Designing a nanobody against a DUF2845 domain-containing protein

The starting design is a nanobody (VHH) of 112 residues, modelled against one face of a DUF2845 domain-containing protein. Residues are numbered sequentially along each chain, not by an antibody scheme.

Target sequence: MSMANRYLLGCLLALSMMPAAQASMRCGTTLINEGDLTVDVLRKCGEPDHREVIPPSSPQGGGVTVEQWVYGPSNGMYRYLRFLDGKLVEIRVTRG

Starting nanobody: EVQLVESGGGLVQAGGSLRLSCVASGIDVRTAFLAWYRQPPGNERDWVATILNRYTYYADSVKGRFTVSRDNAKNTLYLQMNSLEPEDTATYYCWDFDNKIWGQGTLVTVSS

The two are predicted to dock like this:
């Protein structure tokens, strides 16, 4: 196996192991990232079009406060954000 | 359809360890919003741990002793339980927040 093949295999394995745990979303010229607080997202992206808060005492909360925010539609796309205890943990983008 | 099937429960002595499994179908455990709950005999179901993406949360009573993890190839969520105490005796359930589905449960008995 050539040295180039070993590097390519290593790079592919490294790329395949890159965490999907950190995601970003663009709001105009700014970015929000996993770990951002609700106030940071409001400042950068403005008020969501829909917002739901699930308290920790409910089965849907699982011991934490869950917030679900929706931005859109924008160009046929919706952006779904989920916060656990005020920290952004999930960003999903989907069409319509 | 979404299904969750727990296994790995049994009788273990205090101070011992046990690993529970929750095999999922119809969802992807990599990205699913999942939790472990437990129901002690004669009591209500209590929250134990929650996982979503890379984020994990634990009840104070189990912090440092219990750990959630995944095996993505087997589409399985695990609960590693160390330093078990008699008060950990319960039926343990896996829960999917988005689909609102419980598993059937697996019984853990911790003897003194």
């Amino acid at each position: 196996m050539s040295m180039a093949n070993r590097y390519l295999l290593g790079c592919l394995l490294a790329l395949s192991m890159m965490p999907a745990a950190q995601a970003s979303m663009r709001c105009g010229t700014t970015l929000i990232n996993e770990g951002d607080l609700t106030v940071d997202v409001l400042r950068k992206c403005g008020e969501p079009d829909h917002r739901e808060v699930i308290p920790p005492s409910s089965p849907q909360g699982g011991g934490v406060t869950v917030e679900q925010w929706v931005y859109g539609p924008s160009n046929g796309m919706y952006r779904y954000l989920r916060f656990l205890d005020g920290k952004l943990v999930e960003i999903r983008v989907t069409r319509g | 359809e979404v299904q969750l099937v727990e296994s790995g429960g049994g009788l273990v002595q205090a101070g011992g360890s046990l690993r529970l499994s929750c095999v999922a179908s119809g969802i992807d455990v990599r990205t699913a919003f999942l939790a472990w709950y437990r129901q002690p005999p004669g009591n209500e179901r209590d929250w134990v741990a929650t996982i979503l993406n890379r984020y994990t949360y634990y009840a104070d009573s189990v912090k440092g002793r219990f750990t959630v993890s995944r095996d993505n190839a087997k589409n399985t969520l695990y609960l590693q339980m160390n330093s078990l105490e008699p008060e950990d005796t319960a039926t343990y359930y896996c829960w999917d927040f988005d689909n609102k589905i419980w598993g059937q449960g697996t019984l853990v008995t911790v003897s003194s």

The nanobody's Phe33 in CDR1 and Leu52, Tyr55 and Tyr57 in CDR2 cover a largely hydrophobic patch formed by the target's Val64, Val66, Leu84 and Val89. Its Tyr37, Trp47, Thr50 and Phe97 hold the glycine-rich target loop from Pro59 to Gly63. Salt bridges link its Arg54 to target Glu34 and its Asp98 to target Arg82. All structures and binding effects described here, however plausible, are computed and have not been measured. Each design is compared with the parent sequence, the best obtained up to that point.

1. Y55D replaces a CDR2 tyrosine that rests on the target's Val89. The predicted loss is large, and the complex can no longer be modelled with confidence. A short, charged aspartate is probably a poor cover for valine, and it may also be repelled by the target's nearby Glu34.

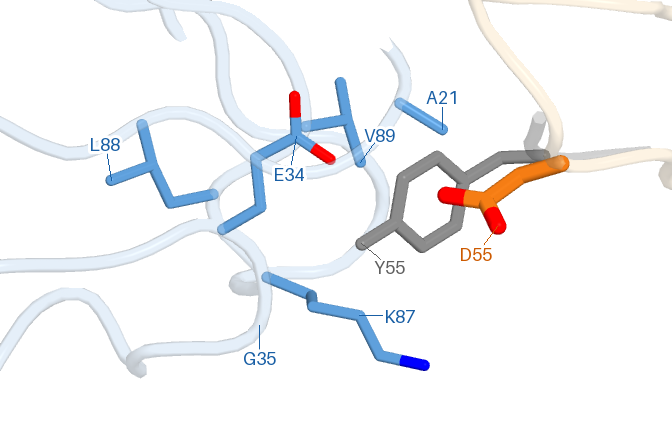
Y55D overlaid on the parent's pose near target Glu34, Gly35, Lys87 and Val89, with the old side chain in gray, the new one in orange and target residues in blue. These views use one predicted model apiece and draw its polar contacts as dashes; the description keeps to bonds found in a majority of the models.

2. D98E lengthens the CDR3 aspartate that forms a salt bridge with the target's Arg82. Predicted binding is reduced. No reliable pose emerges, so the cause is uncertain, but keeping the charge is not sufficient in this background.

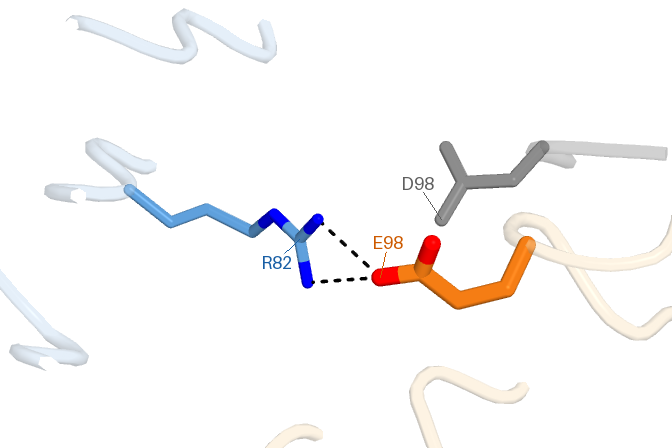
D98E beside target Arg82.

3. D98T exchanges the same partner of target Arg82 for a neutral threonine. This design is far inferior by the score, and its placement is again uncertain. Threonine cannot form a salt bridge, which may explain why it fares worse than glutamate.

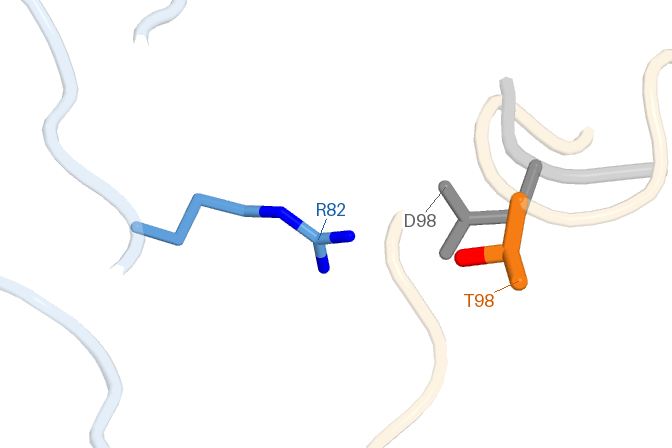
D98T beside target Arg82.

4. F33I removes the CDR1 ring that lies against the target's Val66, Arg82 and Leu84. The edit is predicted to destabilize the complex and yields no trustworthy pose. Isoleucine is also hydrophobic, but presumably cannot span these residues as a flat ring does.

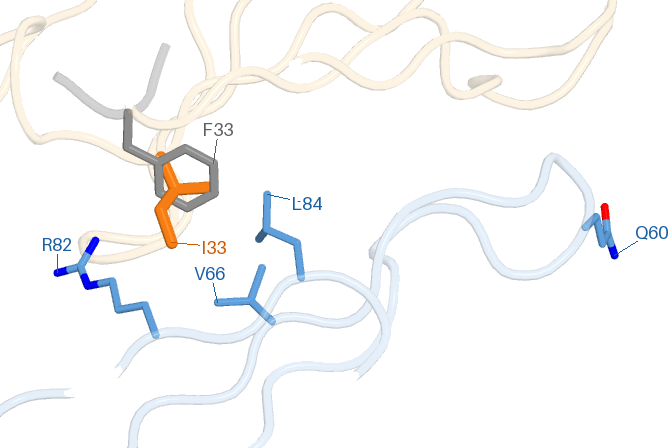
F33I among target Val66, Arg82 and Leu84.

5. T50W puts tryptophan in place of a CDR2 threonine that hydrogen-bonds to the backbone of the target's Gly62. The predicted effect is negative. Without a dependable pose the reason is conjectural, but the indole sacrifices the threonine hydroxyl and may crowd the target loop.

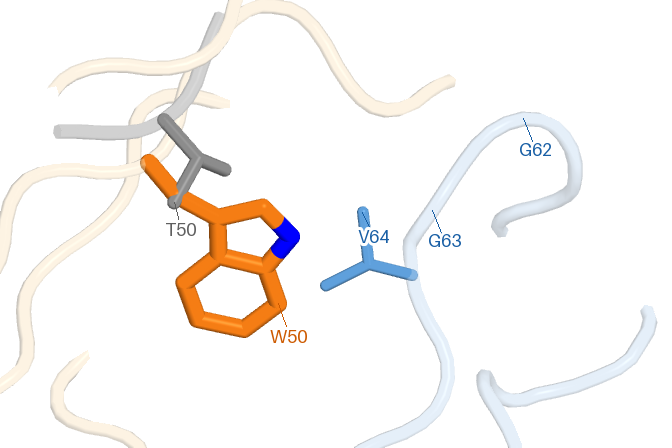
T50W next to target Gly62, Gly63 and Val64.

6. Y55F removes only the hydroxyl from the tyrosine lying on target Val89. Predicted binding is greatly improved, and this design becomes the parent sequence. Phe55 contacts the target's Glu34, Gly35 and Lys87 as well as Val89. The nanobody's Arg54 and Tyr57 gain hydrogen bonds to the backbones of target Glu34 and Leu84, respectively, while its Trp47 and Thr50 lose theirs to Gly62 and Phe97 slips off that glycine. A ring with no polar group to bury probably settles more closely into this site.

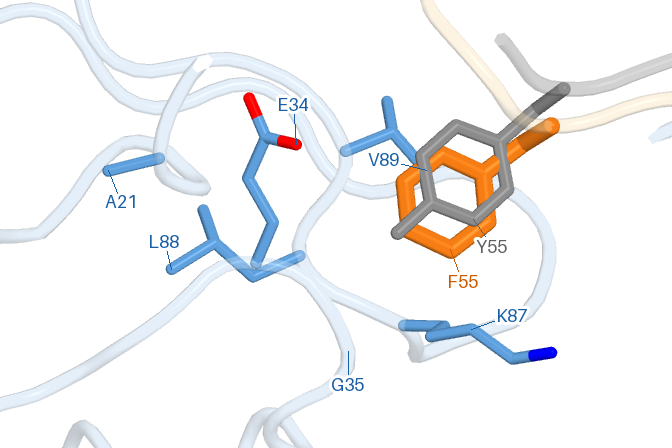
Y55F among target Glu34, Gly35, Lys87 and Val89.

7. Y57F and F97R are introduced together. In CDR2, Tyr57 lies on the target's Val64 and Leu84 and bonds to the Leu84 backbone; in CDR3, Phe97 touches the target's Gln60, Gly61 and Val66. The pair gives a predicted gain, and both edits are carried forward. Phe57 keeps the packing without the hydrogen bond, while Arg97 lies against Gln60 and bonds to its backbone, despite coming close to the like-charged target Arg82. The nanobody's Trp47 and Thr50 recover their bonds to Gly62, and its Trp95 meets Pro59. A better hold on the target loop may explain the gain, though neither edit can be credited alone.

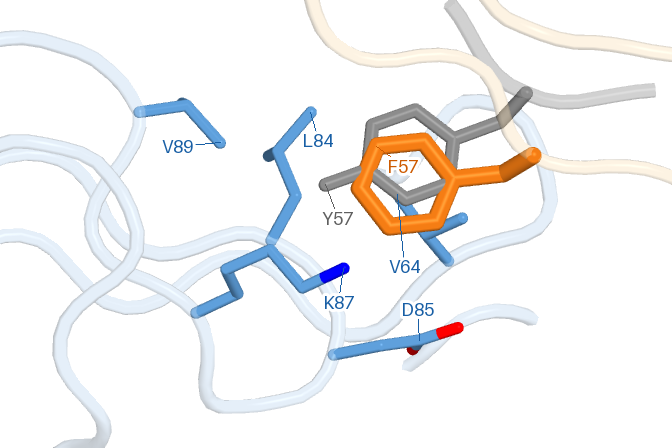
Y57F, one of the paired edits, near target Val64, Leu84 and Asp85.

8. L52V shortens the CDR2 leucine that touches the target's Leu84 and Val89. The design is inferior by the score. Valine retains both partners, so the contacts offer no clear explanation; its shorter reach may leave the space less well filled.

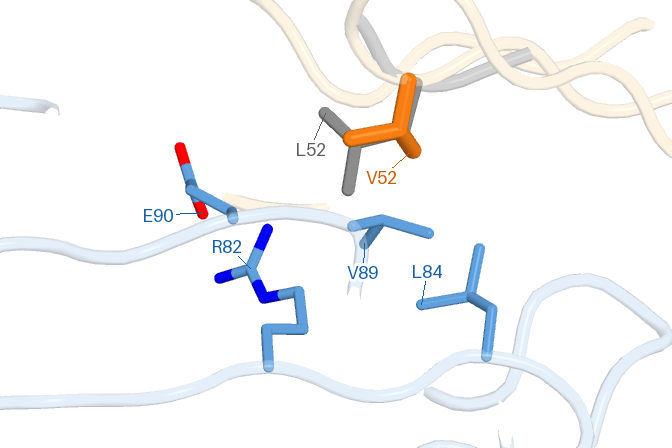
L52V near target Arg82, Leu84, Val89 and Glu90.

9. D98E is now applied to the updated parent sequence, where Asp98 still pairs with target Arg82. Predicted binding is essentially unchanged, and the edit is not adopted. Glu98 preserves the salt bridge. The contrast with design 2 suggests that tolerance of the longer acid depends on the rest of the interface.

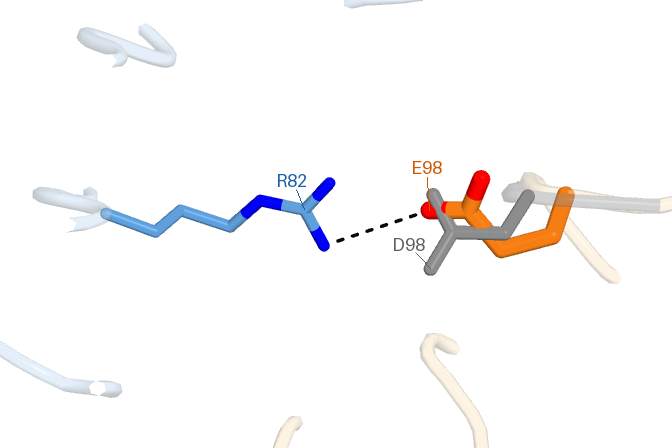
D98E in the updated parent, beside target Arg82.

10. D98F substitutes an aromatic ring for the acid facing target Arg82. The result is a predicted loss. Phe98 lies against the arginine but cannot balance its charge, and the nanobody loses contacts from Phe33 to Arg82, from Trp95 to Gly62 and from Arg54 to the Glu34 backbone. As with threonine, the missing salt bridge is a likely cause.

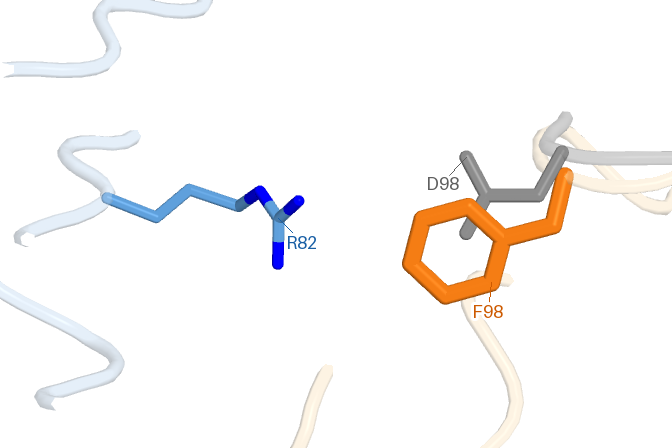
D98F beside target Arg82, with the parent laid onto the new pose.

11. R97N changes the arginine that bonds to the backbone of target Gln60 and sits near target Arg82. The predicted effect is neutral, so Arg97 stays. Asn97 bonds to the backbones of both Gln60 and Gly62 and removes the clash of charges. Elsewhere, the nanobody's Tyr37 bonds to the Gly63 backbone and Leu52 reaches Arg82, but Trp95 leaves Gly62. Backbone hydrogen bonding seems to matter more at position 97 than charge.

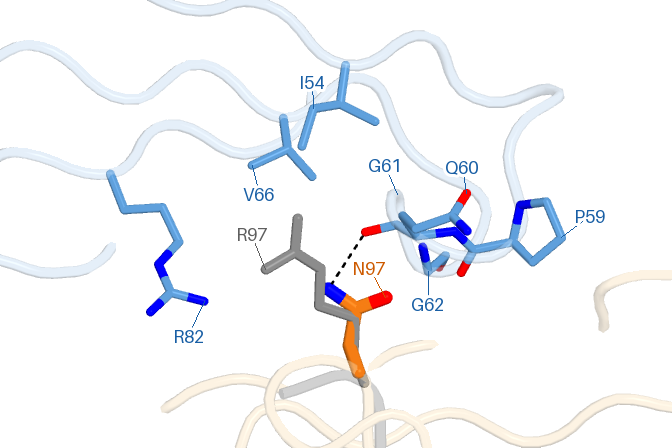
R97N near target Gln60, Gly61, Gly62 and Arg82.

12. F33W enlarges the ring resting on the target's Val66, Arg82 and Leu84. Predicted binding is reduced. Trp33 keeps these partners, but the nanobody's Asp98 loses its salt bridge and Trp95 parts from target Pro59. The extra bulk probably disturbs neighbouring contacts; together with F33I, this suggests a site fitted to phenylalanine.

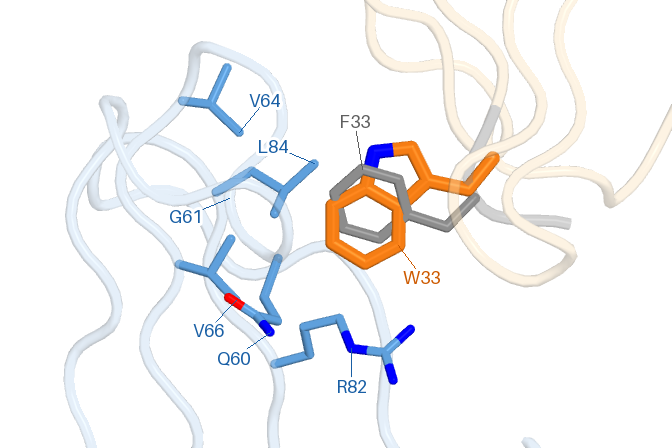
F33W among target Val66, Arg82 and Leu84.

13. F57L replaces the ring covering the target's Val64 and Leu84 with an aliphatic side chain. This is predicted to destabilize the complex. Leu57 touches Val64 and Asp85 but no longer Leu84, and the nanobody's Trp95 loses target Pro59 and Gly62. An aromatic ring appears better able to bridge the hydrophobic pair.

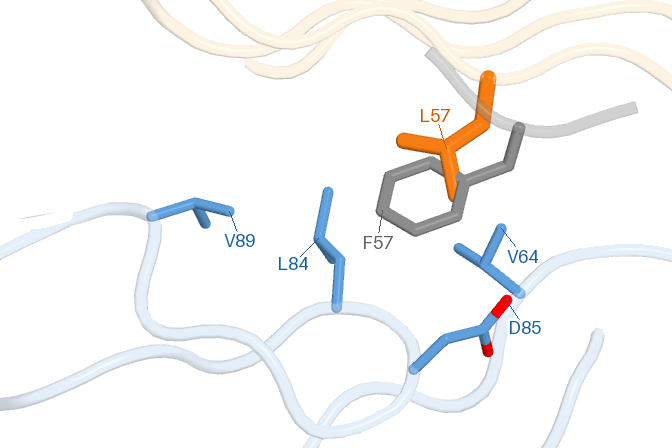
F57L near target Val64, Leu84 and Asp85.

14. T31R alters a CDR1 threonine that only grazes the target's Glu90. The design is about level with the parent sequence by the score and is not retained. Arg31 merely brushes target Ala21 and forms no salt bridge with Glu90, consistent with a peripheral position.

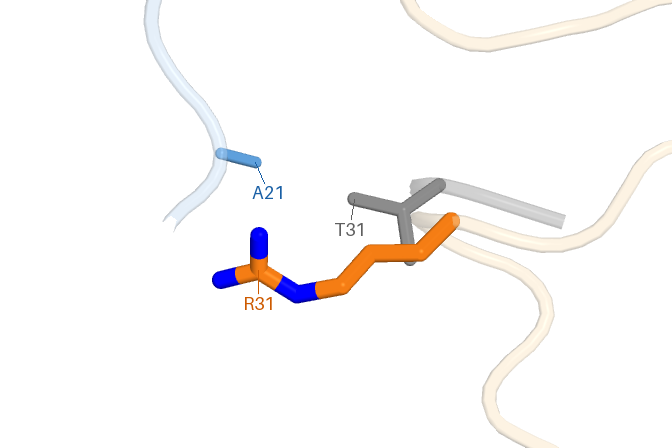
T31R near target Ala21.

15. F55H places a smaller, polar ring where phenylalanine meets the target's Glu34, Gly35, Lys87 and Val89. The predicted effect is negative. His55 hydrogen-bonds to Glu34 and keeps Lys87 and Val89, but it loses the packing on Glu34 and Gly35, and the nanobody's Arg54 loses its bond to the Glu34 backbone. Alongside aspartate and tyrosine, this points to a preference for a wholly nonpolar ring.

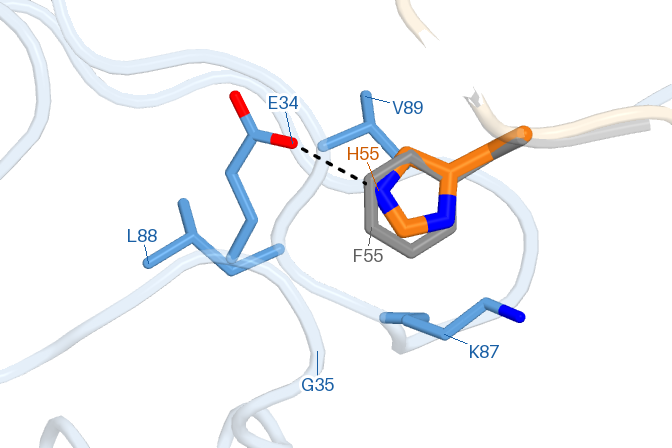
F55H among target Glu34, Gly35, Lys87 and Val89.

16. F33W is combined with L52H, changing both the ring on target Val66, Arg82 and Leu84 and the leucine on target Leu84 and Val89. The predicted loss is large. Trp33 keeps the same partners, and His52 bonds to Arg82 while touching Leu84, Val89 and Glu90. The nanobody's Trp95 again leaves Pro59, and its Arg97 is no longer near Arg82. Since F33W alone costs less, histidine probably adds to the penalty, perhaps by crowding the larger ring, but its effect alone is untested.

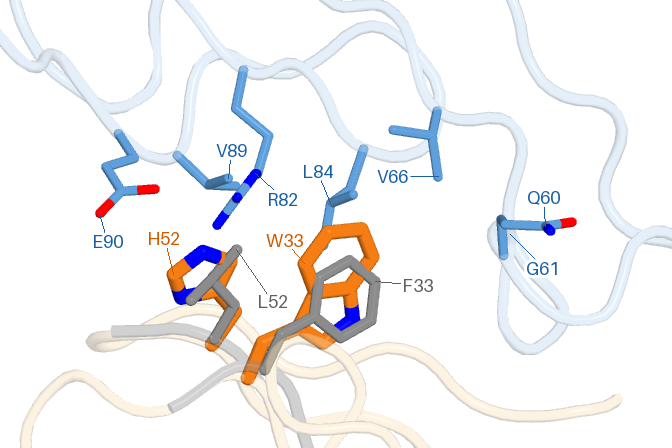
F33W and L52H near target Val66, Arg82, Leu84, Val89 and Glu90.

17. L52Q gives a flexible amide side chain to the position where leucine contacts target Leu84 and Val89. The edit is predicted to stabilize the complex and is kept. Gln52 gives up Leu84 but stays on Val89 and hydrogen-bonds to both Arg82 and Glu90, while the nanobody's Phe33 gains contact with target Gly62. Glutamine can donate and accept hydrogen bonds, which probably suits these opposite charges. Valine can do neither, and histidine bonded only to Arg82 in design 16.

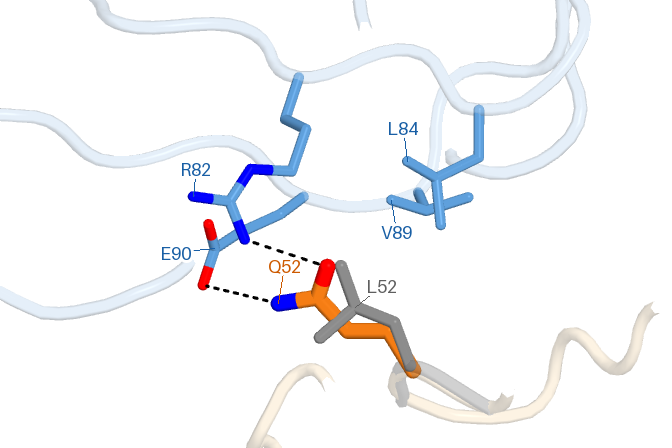
L52Q near target Arg82, Leu84, Val89 and Glu90.

Design 17 is the best overall. It carries L52Q, Y55F, Y57F and F97R, is far superior to the starting design by the score, and has a confidently modelled interface.

Final nanobody: EVQLVESGGGLVQAGGSLRLSCVASGIDVRTAFLAWYRQPPGNERDWVATIQNRFTFYADSVKGRFTVSRDNAKNTLYLQMNSLEPEDTATYYCWDRDNKIWGQGTLVTVSS

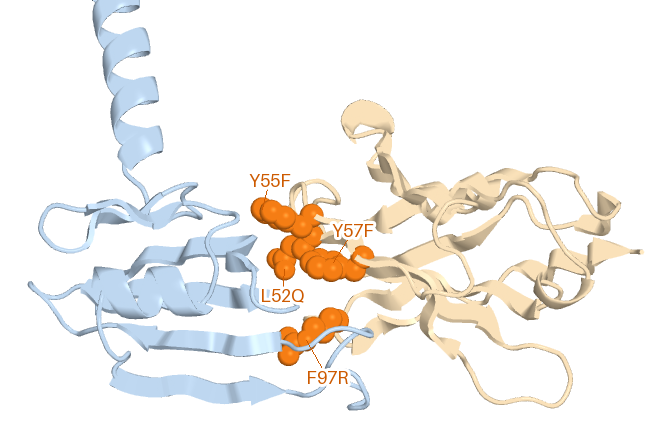
The final complex, with the target in pale blue, the nanobody in pale orange and the side chains that differ from the start as orange spheres.

The predictions favor a binder that covers the target's hydrophobic patch with phenylalanine rings: position 33 over Val66, Leu84 and the side of Arg82, position 55 over Val89, Glu34 and Gly35, and position 57 over Val64 and Leu84. At the charged border they favor a glutamine at 52 linking target Arg82 and Glu90, and an acid at 98 paired with Arg82, aspartate being the safer choice. The target's glycine-rich loop offers backbone hydrogen bonds, met by the nanobody's Trp47, Thr50 and either arginine or asparagine at 97, with Trp95 packed alongside. The nanobody's Asn53 likewise bonds to the Val89 backbone, although it was never varied.

The same predictions argue against polar groups at 55, tryptophan at 33 or 50, aliphatic replacements for the rings at 33 and 57, a shortened side chain at 52 and removal of the charge at 98. An added hydrogen bond appears to help only when the surrounding contacts largely survive.